The target is a bacterial protein with a uracil-DNA glycosylase-like domain: MPIFDQKNKARVFWVGLSAVQFGEGEEKLPLSPLTRSGGLIAEIEKGFEQDLSFYKTNLVKCLPLKLNKIRYPLRHEMDKCFPNFKDELEHLKPRVVFLLGKQVANYVLPSEVKNGLKLSETFDYTAYEAGSIYYIPIHHPSYILVYKRKLMHKYIAGIQSCLSKESSETVQSETISY

The starting design is a 71-residue minibinder: DIIEAYKDDPDAFVENFIEAAESMGVGNKEELRKELEEVKKLIEKGDLTPEEKEKIKKKLEEFKEKVFPNQ

Computed backbone of the complex, before any changes:
């Protein structure tokens, strides 16, 4: 997975499902480092800021917010908001796109990938190349914090191996078509 | 195991689950906290019977399916 073959810093996306809103207060930014999950992402990013540019987003930004109740987006709501994500891809031109959890990955990736998609329990993630972009399905950081807390250092190292000059070219990759 | 992972920090158990639900946009915060406090009390009690361990395991699996339905 060659990501250091460009003059400019390669851009890396972290892609979640939807914005989370509780009550009438201000929205939190996606994966804010003030959250536990955003703090974990910030730990992964540590030491790469000279070589890589990071961007955090969600597939769905336009869902209505409701006090005291939040729901999963419906397929048509995801389809309605997807052009916004496509615009981000076109304007920001990321080299790497981390898909946070299988729900995000199953929506973004073509059907031939999602039918066999398994997230590595050893955090040896697979990249899926389409055009100039490497899509990498990973466990959501919140899942790691809750269910795999003792493996957090291995999760961090596994994702950092996708981003380092020494190991990113050895990452397993598959070419895909949309 | 999650019980062993949180034995020394049961307050972190509740806060990590609440943040996970918030980050995934799932559930009602007050209802979830109430259920998580029940599990926290069992973790704090310690010396769990096999029945109590199975109860926690089922609750944790229910939470996982609710918050991370596709794993």
């Amino acid at each position: 997975m060659p990501i250091f073959d460009q003059k400019n810093k390669a851009r890396v996306f972290w892609v979640g499902l939807s914005a989370v809103q509780f009550g009438e207060g201000e929205e939190k930014l996606p994966l804010s480092p003030l959250t536990r999950s955003g703090g974990l992402i910030a730990e992964i990013e540590k030491g790469f800021e000279q070589d890589l540019s990071f961007y955090k987003t969600n597939l769905v930004k336009c869902l209505p917010l409701k006090l005291n109740k939040i729901r999963y987006p419906l397929r048509h709501e995801m389809d309605k908001c997807f052009p916004n994500f496509k615009d981000e891809l076109e304007h920001l031109k990321p080299r790497v796109v981390f898909l946070l959890g299988k729900q995000v990955a199953n929506y973004v990736l073509p059907s031939e990938v999602k039918n066999g998609l398994k997230l590595s329990e050893t955090f040896d993630y697979t990249a899926y190349e389409a055009g100039s972009i490497y899509y990498i399905p990973i466990h959501h950081p919140s899942y790691i914090l809750v269910y795999k807390r003792k493996l957090m250092h291995k999760y961090i190292a596994g994702i950092q191996s996708c981003l380092s000059k020494e190991s990113s070219e050895t990452v397993q990759s598959e070419t895909i078509s949309y | 195991d999650i019980i062993e992972a949180y034995k020394d920090d049961p307050d972190a158990f509740v806060e990590n689950f609440i943040e996970a639900a918030e980050s995934m946009g799932v559930g009602n915060k007050e209802e979830l906290r109430k259920e998580l406090e029940e599990v926290k009390k069992l973790i704090e009690k310690g010396d769990l019977t096999p029945e109590e361990k199975e109860k926690i395991k089922k609750k944790l699996e229910e939470f996982k399916e609710k918050v991370f339905p596709n794993q």

The site includes a helical stretch of the target carrying S142, Y143, L145, V146 and Y147, followed by R149. Binder helices 1, 2 and 4 and the C-terminal loop gather around this largely nonpolar surface. Helix 2 also reaches a more polar patch at target T35, R36 and S37. All structures and binding outcomes here are predicted from modeled complexes, and none is measured.

## Variant 1: F63->L

Problem: Binder F63, in helix 4, only grazes target Y147. What happens when F63->L trades its ring for a branched chain?

Solution: The predicted effect is neutral, and the starting design stays. L63 grazes Y147 too, suggesting that so light a contact needs no ring. Elsewhere, binder E4 and A20 meet target K150 and S142, while binder D9 loses its salt bridge to target R149.

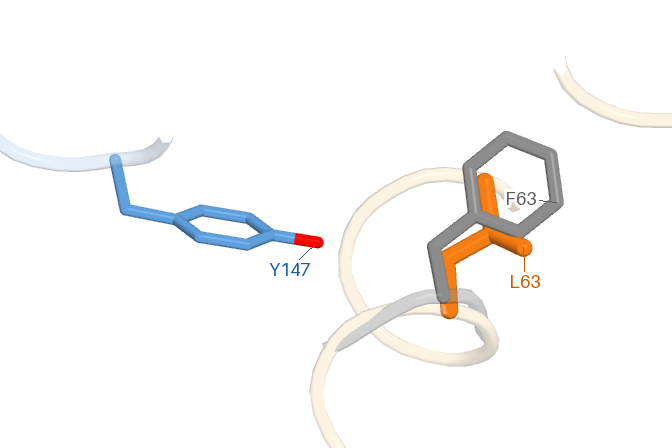
F63->L beside target Y147, with the old side chain gray, the new one orange and target residues blue. Dashes in these pictures mark polar contacts in a single prediction; only those that persist from model to model count as bonds in the text.

## Variant 2: E19->M

Problem: Binder E19, in helix 2, lies against target T35 and R36 and hydrogen-bonds to the backbone of R36 and S37. How does E19->M fare?

Solution: It is computed to be unfavorable and is dropped. The variant cannot be placed reliably on the target, so its contacts are unknown. Methionine probably cannot replace the carboxylate as a hydrogen-bond acceptor.

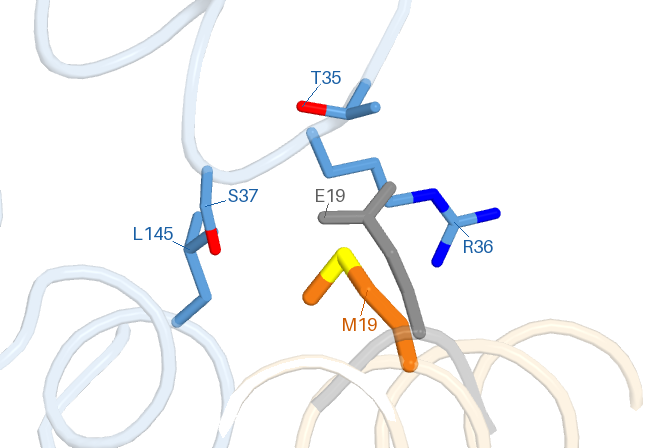
E19->M with target T35, R36, S37 and L145.

## Variant 3: E15->L

Problem: Binder E15, in helix 2, brushes target R36. Does E15->L, which removes a negative charge, change anything?

Solution: Predicted binding is about the same, so E15 stays. L15 rests against R36, and binder G25 gains a backbone hydrogen bond with target R71. The added packing may just offset a lost charge attraction.

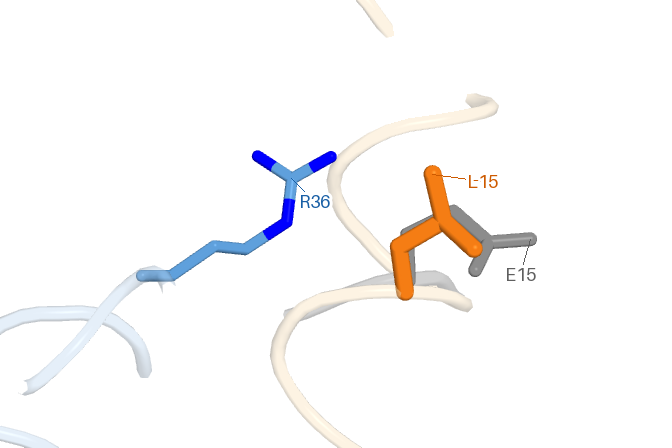
E15->L beside target R36.

## Variant 4: N16->D + M24->H + G27->P + N28->G

Problem: In binder helix 2, N16 hydrogen-bonds to target R36 and M24 leans on target H140. In the following loop, G27 skims target F22 and I70, and N28 skims target N68. What does N16->D + M24->H + G27->P + N28->G do?

Solution: The predicted effect is positive, making this the best design so far. D16 forms salt bridges with target R36 and R149, H24 stays on H140, P27 meets target R71, and G28 has no lasting contact. Binder Y6 gains a hydrogen bond to R149, and binder F63 and F68 add packing, while binder D9, S23 and V26 each lose a contact. An acid between two arginines is a plausible source of the gain, but no single mutation can be credited.

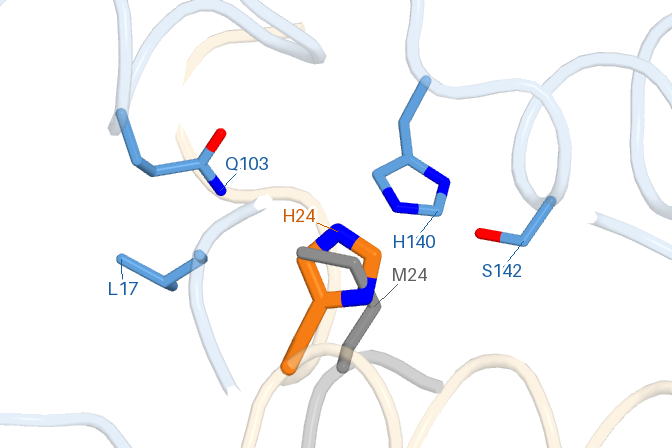
M24->H with target L17, Q103, H140 and S142.

## Variant 5: N70->G

Problem: Binder N70, in the C-terminal loop, hydrogen-bonds through its backbone to target K102. What follows when N70->G removes the side chain?

Solution: The mutation is computed to be favorable and is carried forward. G70 keeps the same bond, so the contacts do not explain the gain. Glycine may let the loop bend with less strain.

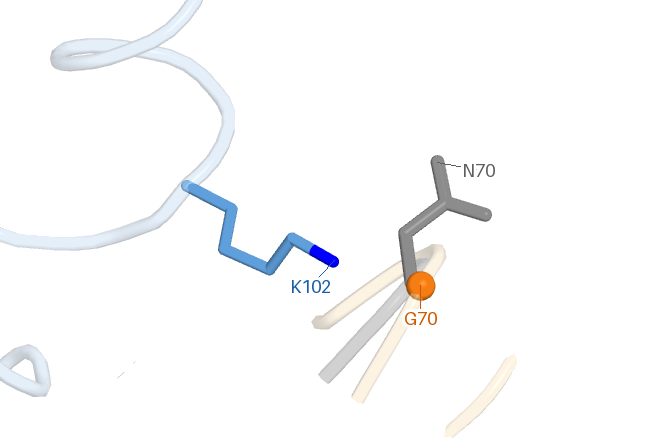
N70->G beside target K102.

## Variant 6: I2->V + F13->L

Problem: Binder I2, in helix 1, rests on target Y147, while F13, in helix 2, has no consistent target contact. What comes of shrinking both with I2->V + F13->L?

Solution: The pair has a positive predicted effect and joins the best design so far. V2 still touches Y147, and L13 remains off the interface. Binder F17 gains packing against Y147 and binder K64 against target Y143, though binder F68 leaves target V146. Smaller side chains may let the helices settle differently, with either mutation or both responsible.

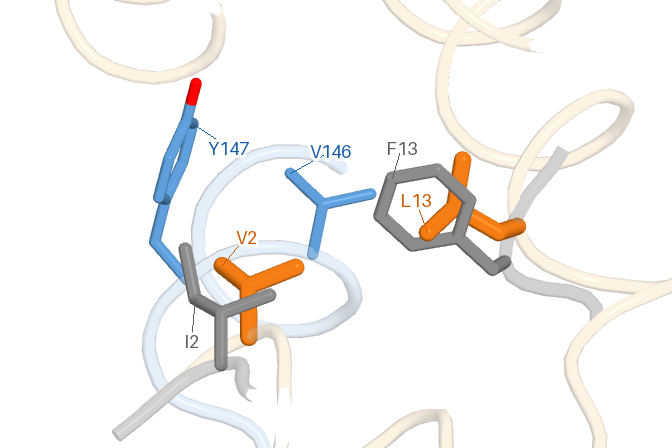
I2->V + F13->L with target V146 and Y147.

## Variant 7: P27->V + F68->R

Problem: In the binder's loops, P27 now just brushes target I70, and F68 nestles against target S142, Y143 and Y147. How does P27->V + F68->R compare?

Solution: It is computed to be strongly unfavorable, and neither mutation is kept. No dependable bound arrangement emerges. Putting a charge where a ring met two tyrosines is a likely cause, although losing proline's rigidity could contribute.

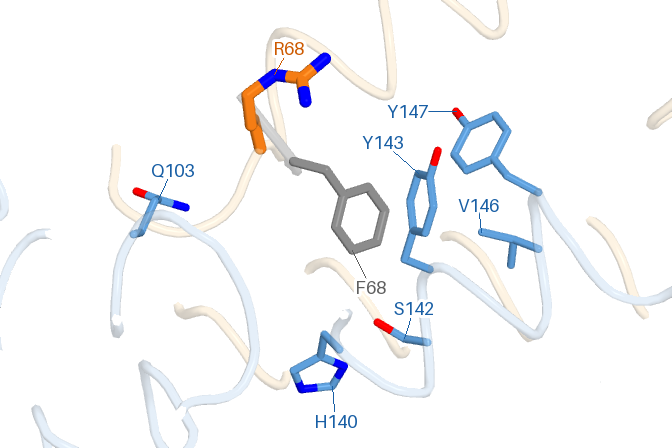
F68->R laid onto the earlier design's pose, near target S142, Y143, V146 and Y147.

## Variant 8: Q71->I

Problem: The binder's terminal residue, Q71, lies against target K102 and Y143. What does the nonpolar swap Q71->I bring?

Solution: The predicted effect is negative, so Q71 remains. I71 keeps only the Y143 contact, and binder H24 loses its packing against target L17. Glutamine's longer, polar side chain may be better at spanning a lysine and a tyrosine.

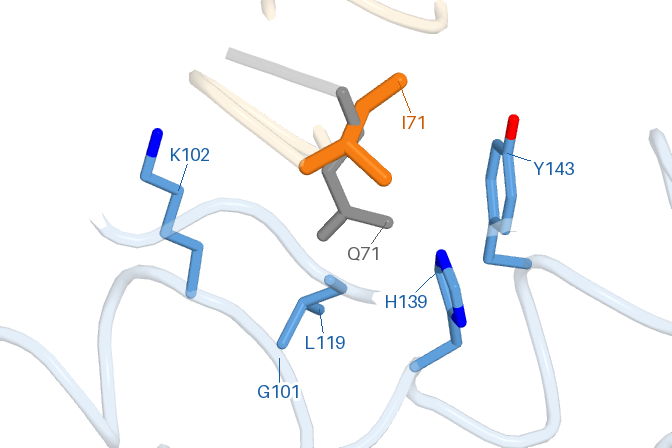
Q71->I with target K102, L119, H139 and Y143.

## Variant 9: Y6->R

Problem: Binder Y6, in helix 1, lies along target R149 and hydrogen-bonds to it. What is the effect of Y6->R?

Solution: This mutation is computed to be unfavorable and is set aside. R6 hydrogen-bonds to the backbone of target L145 and still touches R149, bringing two positive charges close. Binder F17 loses packing against target Y147, and binder K64 against target Y143. Repulsion and these losses probably outweigh a restored salt bridge from binder D9 to R149.

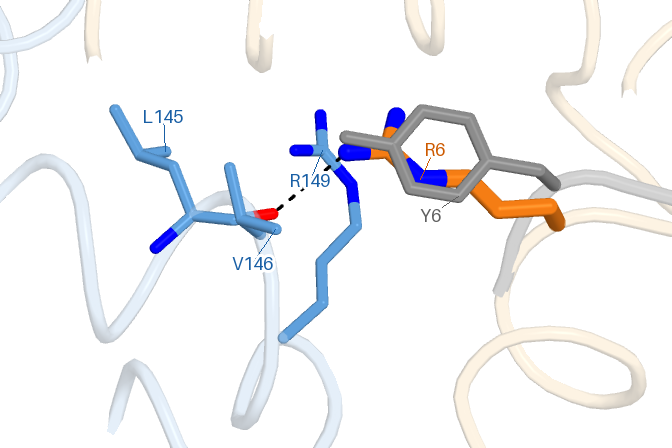
Y6->R with target L145, V146 and R149.

## Variant 10: H24->M + G70->N

Problem: Binder H24 contacts target L17 and H140, and the backbone of binder G70 bonds to target K102. What happens when H24->M + G70->N restores both starting residues?

Solution: The reversal has a negative predicted effect and is not adopted. M24 touches only H140, and N70 keeps the backbone bond. Despite some new contacts elsewhere, hydrogen bonds from binder E19 to target S37 and binder S23 to target S18 disappear. The result fits the earlier preference for G70, so it cannot establish the separate worth of H24.

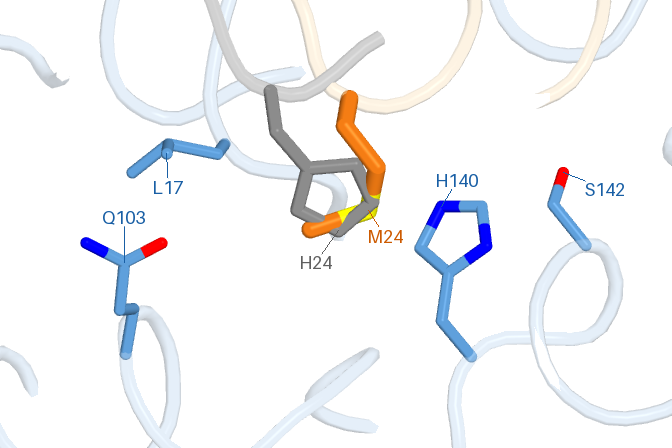
H24->M with target L17, Q103, H140 and S142.

## Variant 11: V2->L

Problem: Binder V2 sits against target Y147. What difference does one more carbon make in V2->L?

Solution: The predicted effect is strongly negative, and V2 stays. L2 still reaches Y147, but binder F17 loses its contact there, and binder K64 comes off target Y143. Both contacts appeared in the variant that introduced valine, suggesting that a larger residue here keeps other side chains from seating.

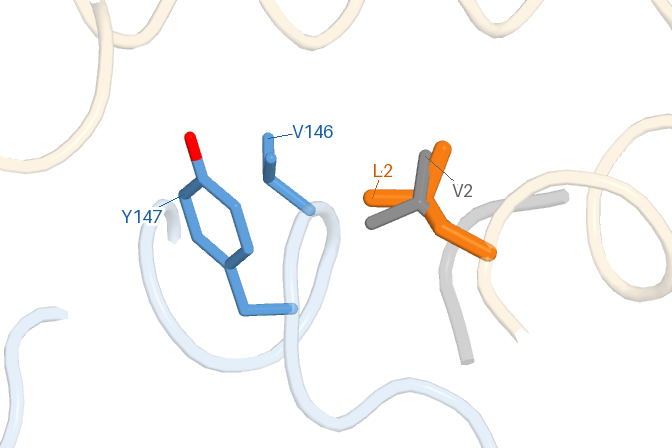
V2->L with target V146 and Y147.

## Variant 12: F17->L + E22->A

Problem: In binder helix 2, F17 covers target V146 and Y147, and E22 leans on target F22. Where does F17->L + E22->A lead?

Solution: The pair is computed to be roughly neutral and is not carried forward. L17 of the binder keeps V146, while A22 only skims target S18, A19 and V20. Binder V2 and Y6 gain packing against V146, which may compensate for the smaller side chains and for contacts lost by binder E19, H24 and Q71.

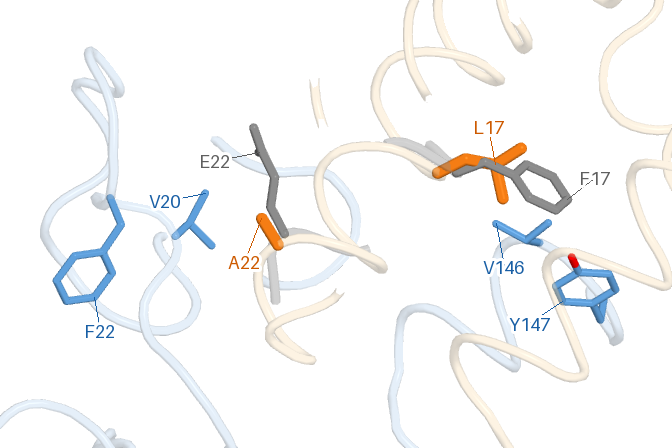
F17->L + E22->A with target V20, F22, V146 and Y147.

## Variant 13: Y6->H

Problem: Binder Y6 offers target R149 both packing and a hydrogen bond. How does a smaller polar ring behave in Y6->H?

Solution: Its predicted effect is negative, so tyrosine is retained. H6 rests on target V146 and gives up both interactions with R149. New contacts from binder A5, D16 and P27 apparently do not make up the difference. Tyrosine's longer reach may suit this position better.

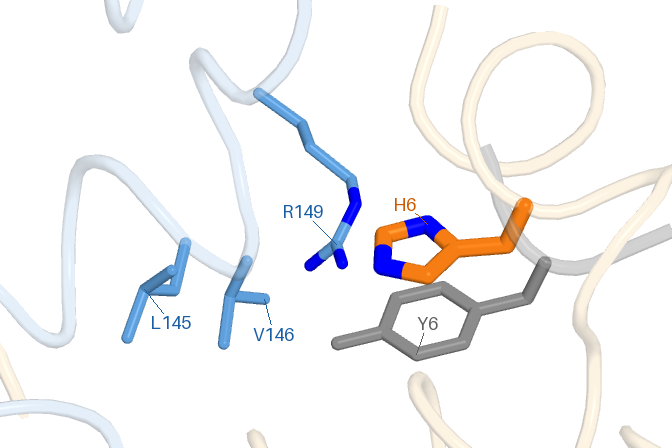
Y6->H with target L145, V146 and R149.

## Variant 14: K64->M

Problem: Binder K64, in helix 4, lies across target Y143 and Y147, and its backbone hydrogen-bonds to Y147. What does removing its charge with K64->M do?

Solution: It is computed to be highly unfavorable and is discarded. M64 touches both tyrosines but lacks the backbone bond. Y147 also loses its bond to the backbone of binder L60 and its packing with binder F17 and F68. Lysine seems to support the whole arrangement around Y147.

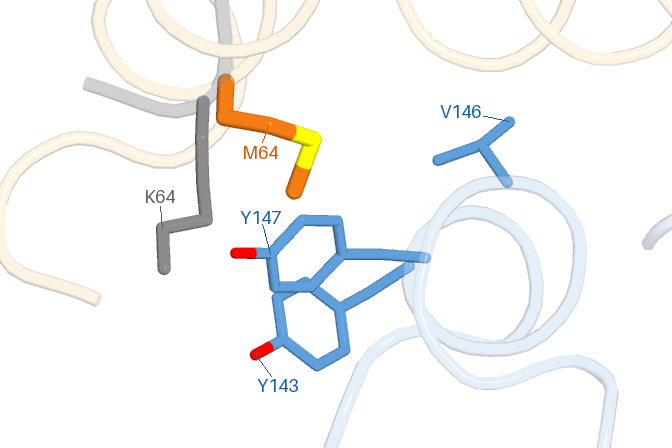
K64->M with target Y143, V146 and Y147.

## Variant 15: E4->I + Y6->H + F17->E + E19->R

Problem: In binder helix 1, E4 grazes target K150 and Y6 bonds to target R149. In helix 2, F17 covers target V146 and Y147, and E19 touches target T35 and bonds to target S37. What results from E4->I + Y6->H + F17->E + E19->R?

Solution: The predicted effect is strongly negative, and none is kept. I4 still grazes K150, H6 bonds to R149 and the target L145 backbone, and E17 bonds to Y147. R19 loses the S37 bonds and scarcely reaches T35. Reversing a charge near target R36 and placing an acid on a nonpolar surface are likely costs, though their shares are unknown.

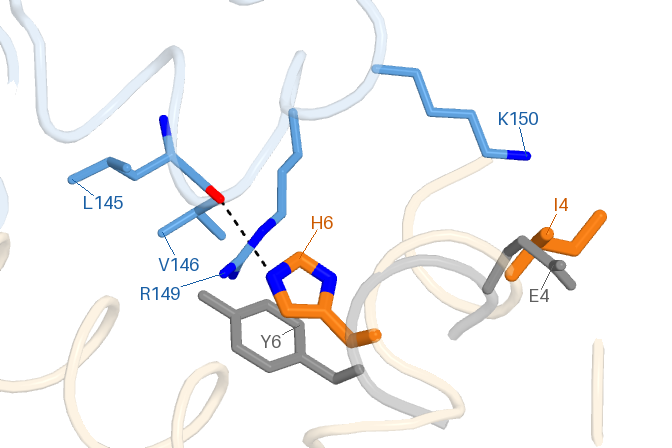
E4->I + Y6->H with target L145, V146, R149 and K150.

## Variant 16: K64->I + F68->Y

Problem: Binder K64 and F68 both contact target Y143 and Y147, and F68 also meets target S142. How does K64->I + F68->Y fare?

Solution: The pair is computed to be very unfavorable and is rejected. I64 retains only packing against Y147. Y68 hydrogen-bonds to S142 and the Y143 backbone but leaves Y147, which also loses packing with binder V2 and F17 and its bond to binder L60. The new bonds probably cannot repay that disruption, whichever mutation causes it.

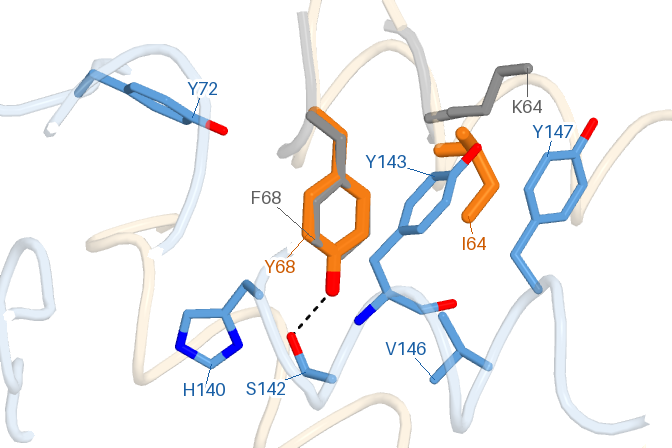
K64->I + F68->Y with target Y72, S142, Y143 and Y147.

## What this target wants

The best design overall is variant 6, carrying I2->V + F13->L + N16->D + M24->H + G27->P + N28->G + N70->G. Its interface is modeled with confidence, and its predicted binding is far better than that of the starting design.

Its sequence is: DVIEAYKDDPDALVEDFIEAAESHGVPGKEELRKELEEVKKLIEKGDLTPEEKEKIKKKLEEFKEKVFPGQ

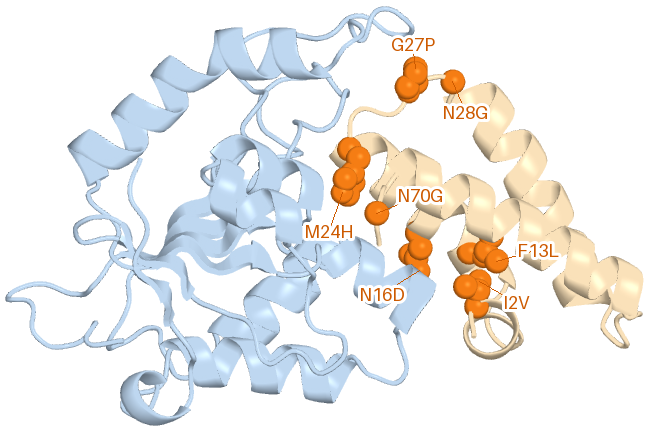
The final complex, with the target pale blue, the binder pale orange and side chains that differ from the start as orange spheres.

The predictions favor a close fit around target Y143 and Y147, built from binder V2, F17, F63, K64 and F68, with backbone hydrogen bonds from L60 and K64. They prefer a small valine at position 2, lysine at 64 and probably phenylalanine at 68, which is changed only alongside other mutations. Leucine is tolerated at 63, and at 17 when paired with alanine at 22.

Around that center, they favor binder E19 bonding to target S37, binder Y6 against target R149, and a flexible, polar tail of G70 and Q71 beside target K102. Binder D16, between target R36 and R149, and binder H24, against target L17 and H140, belong to a favorable set but are not tested alone.

The predictions argue against extra bulk at binder position 2, arginine or histidine at 6, losing the acid at 19, and nonpolar replacements at 64 or 71. Above all, they discourage changes that keep one contact with target Y147 while loosening the others around it.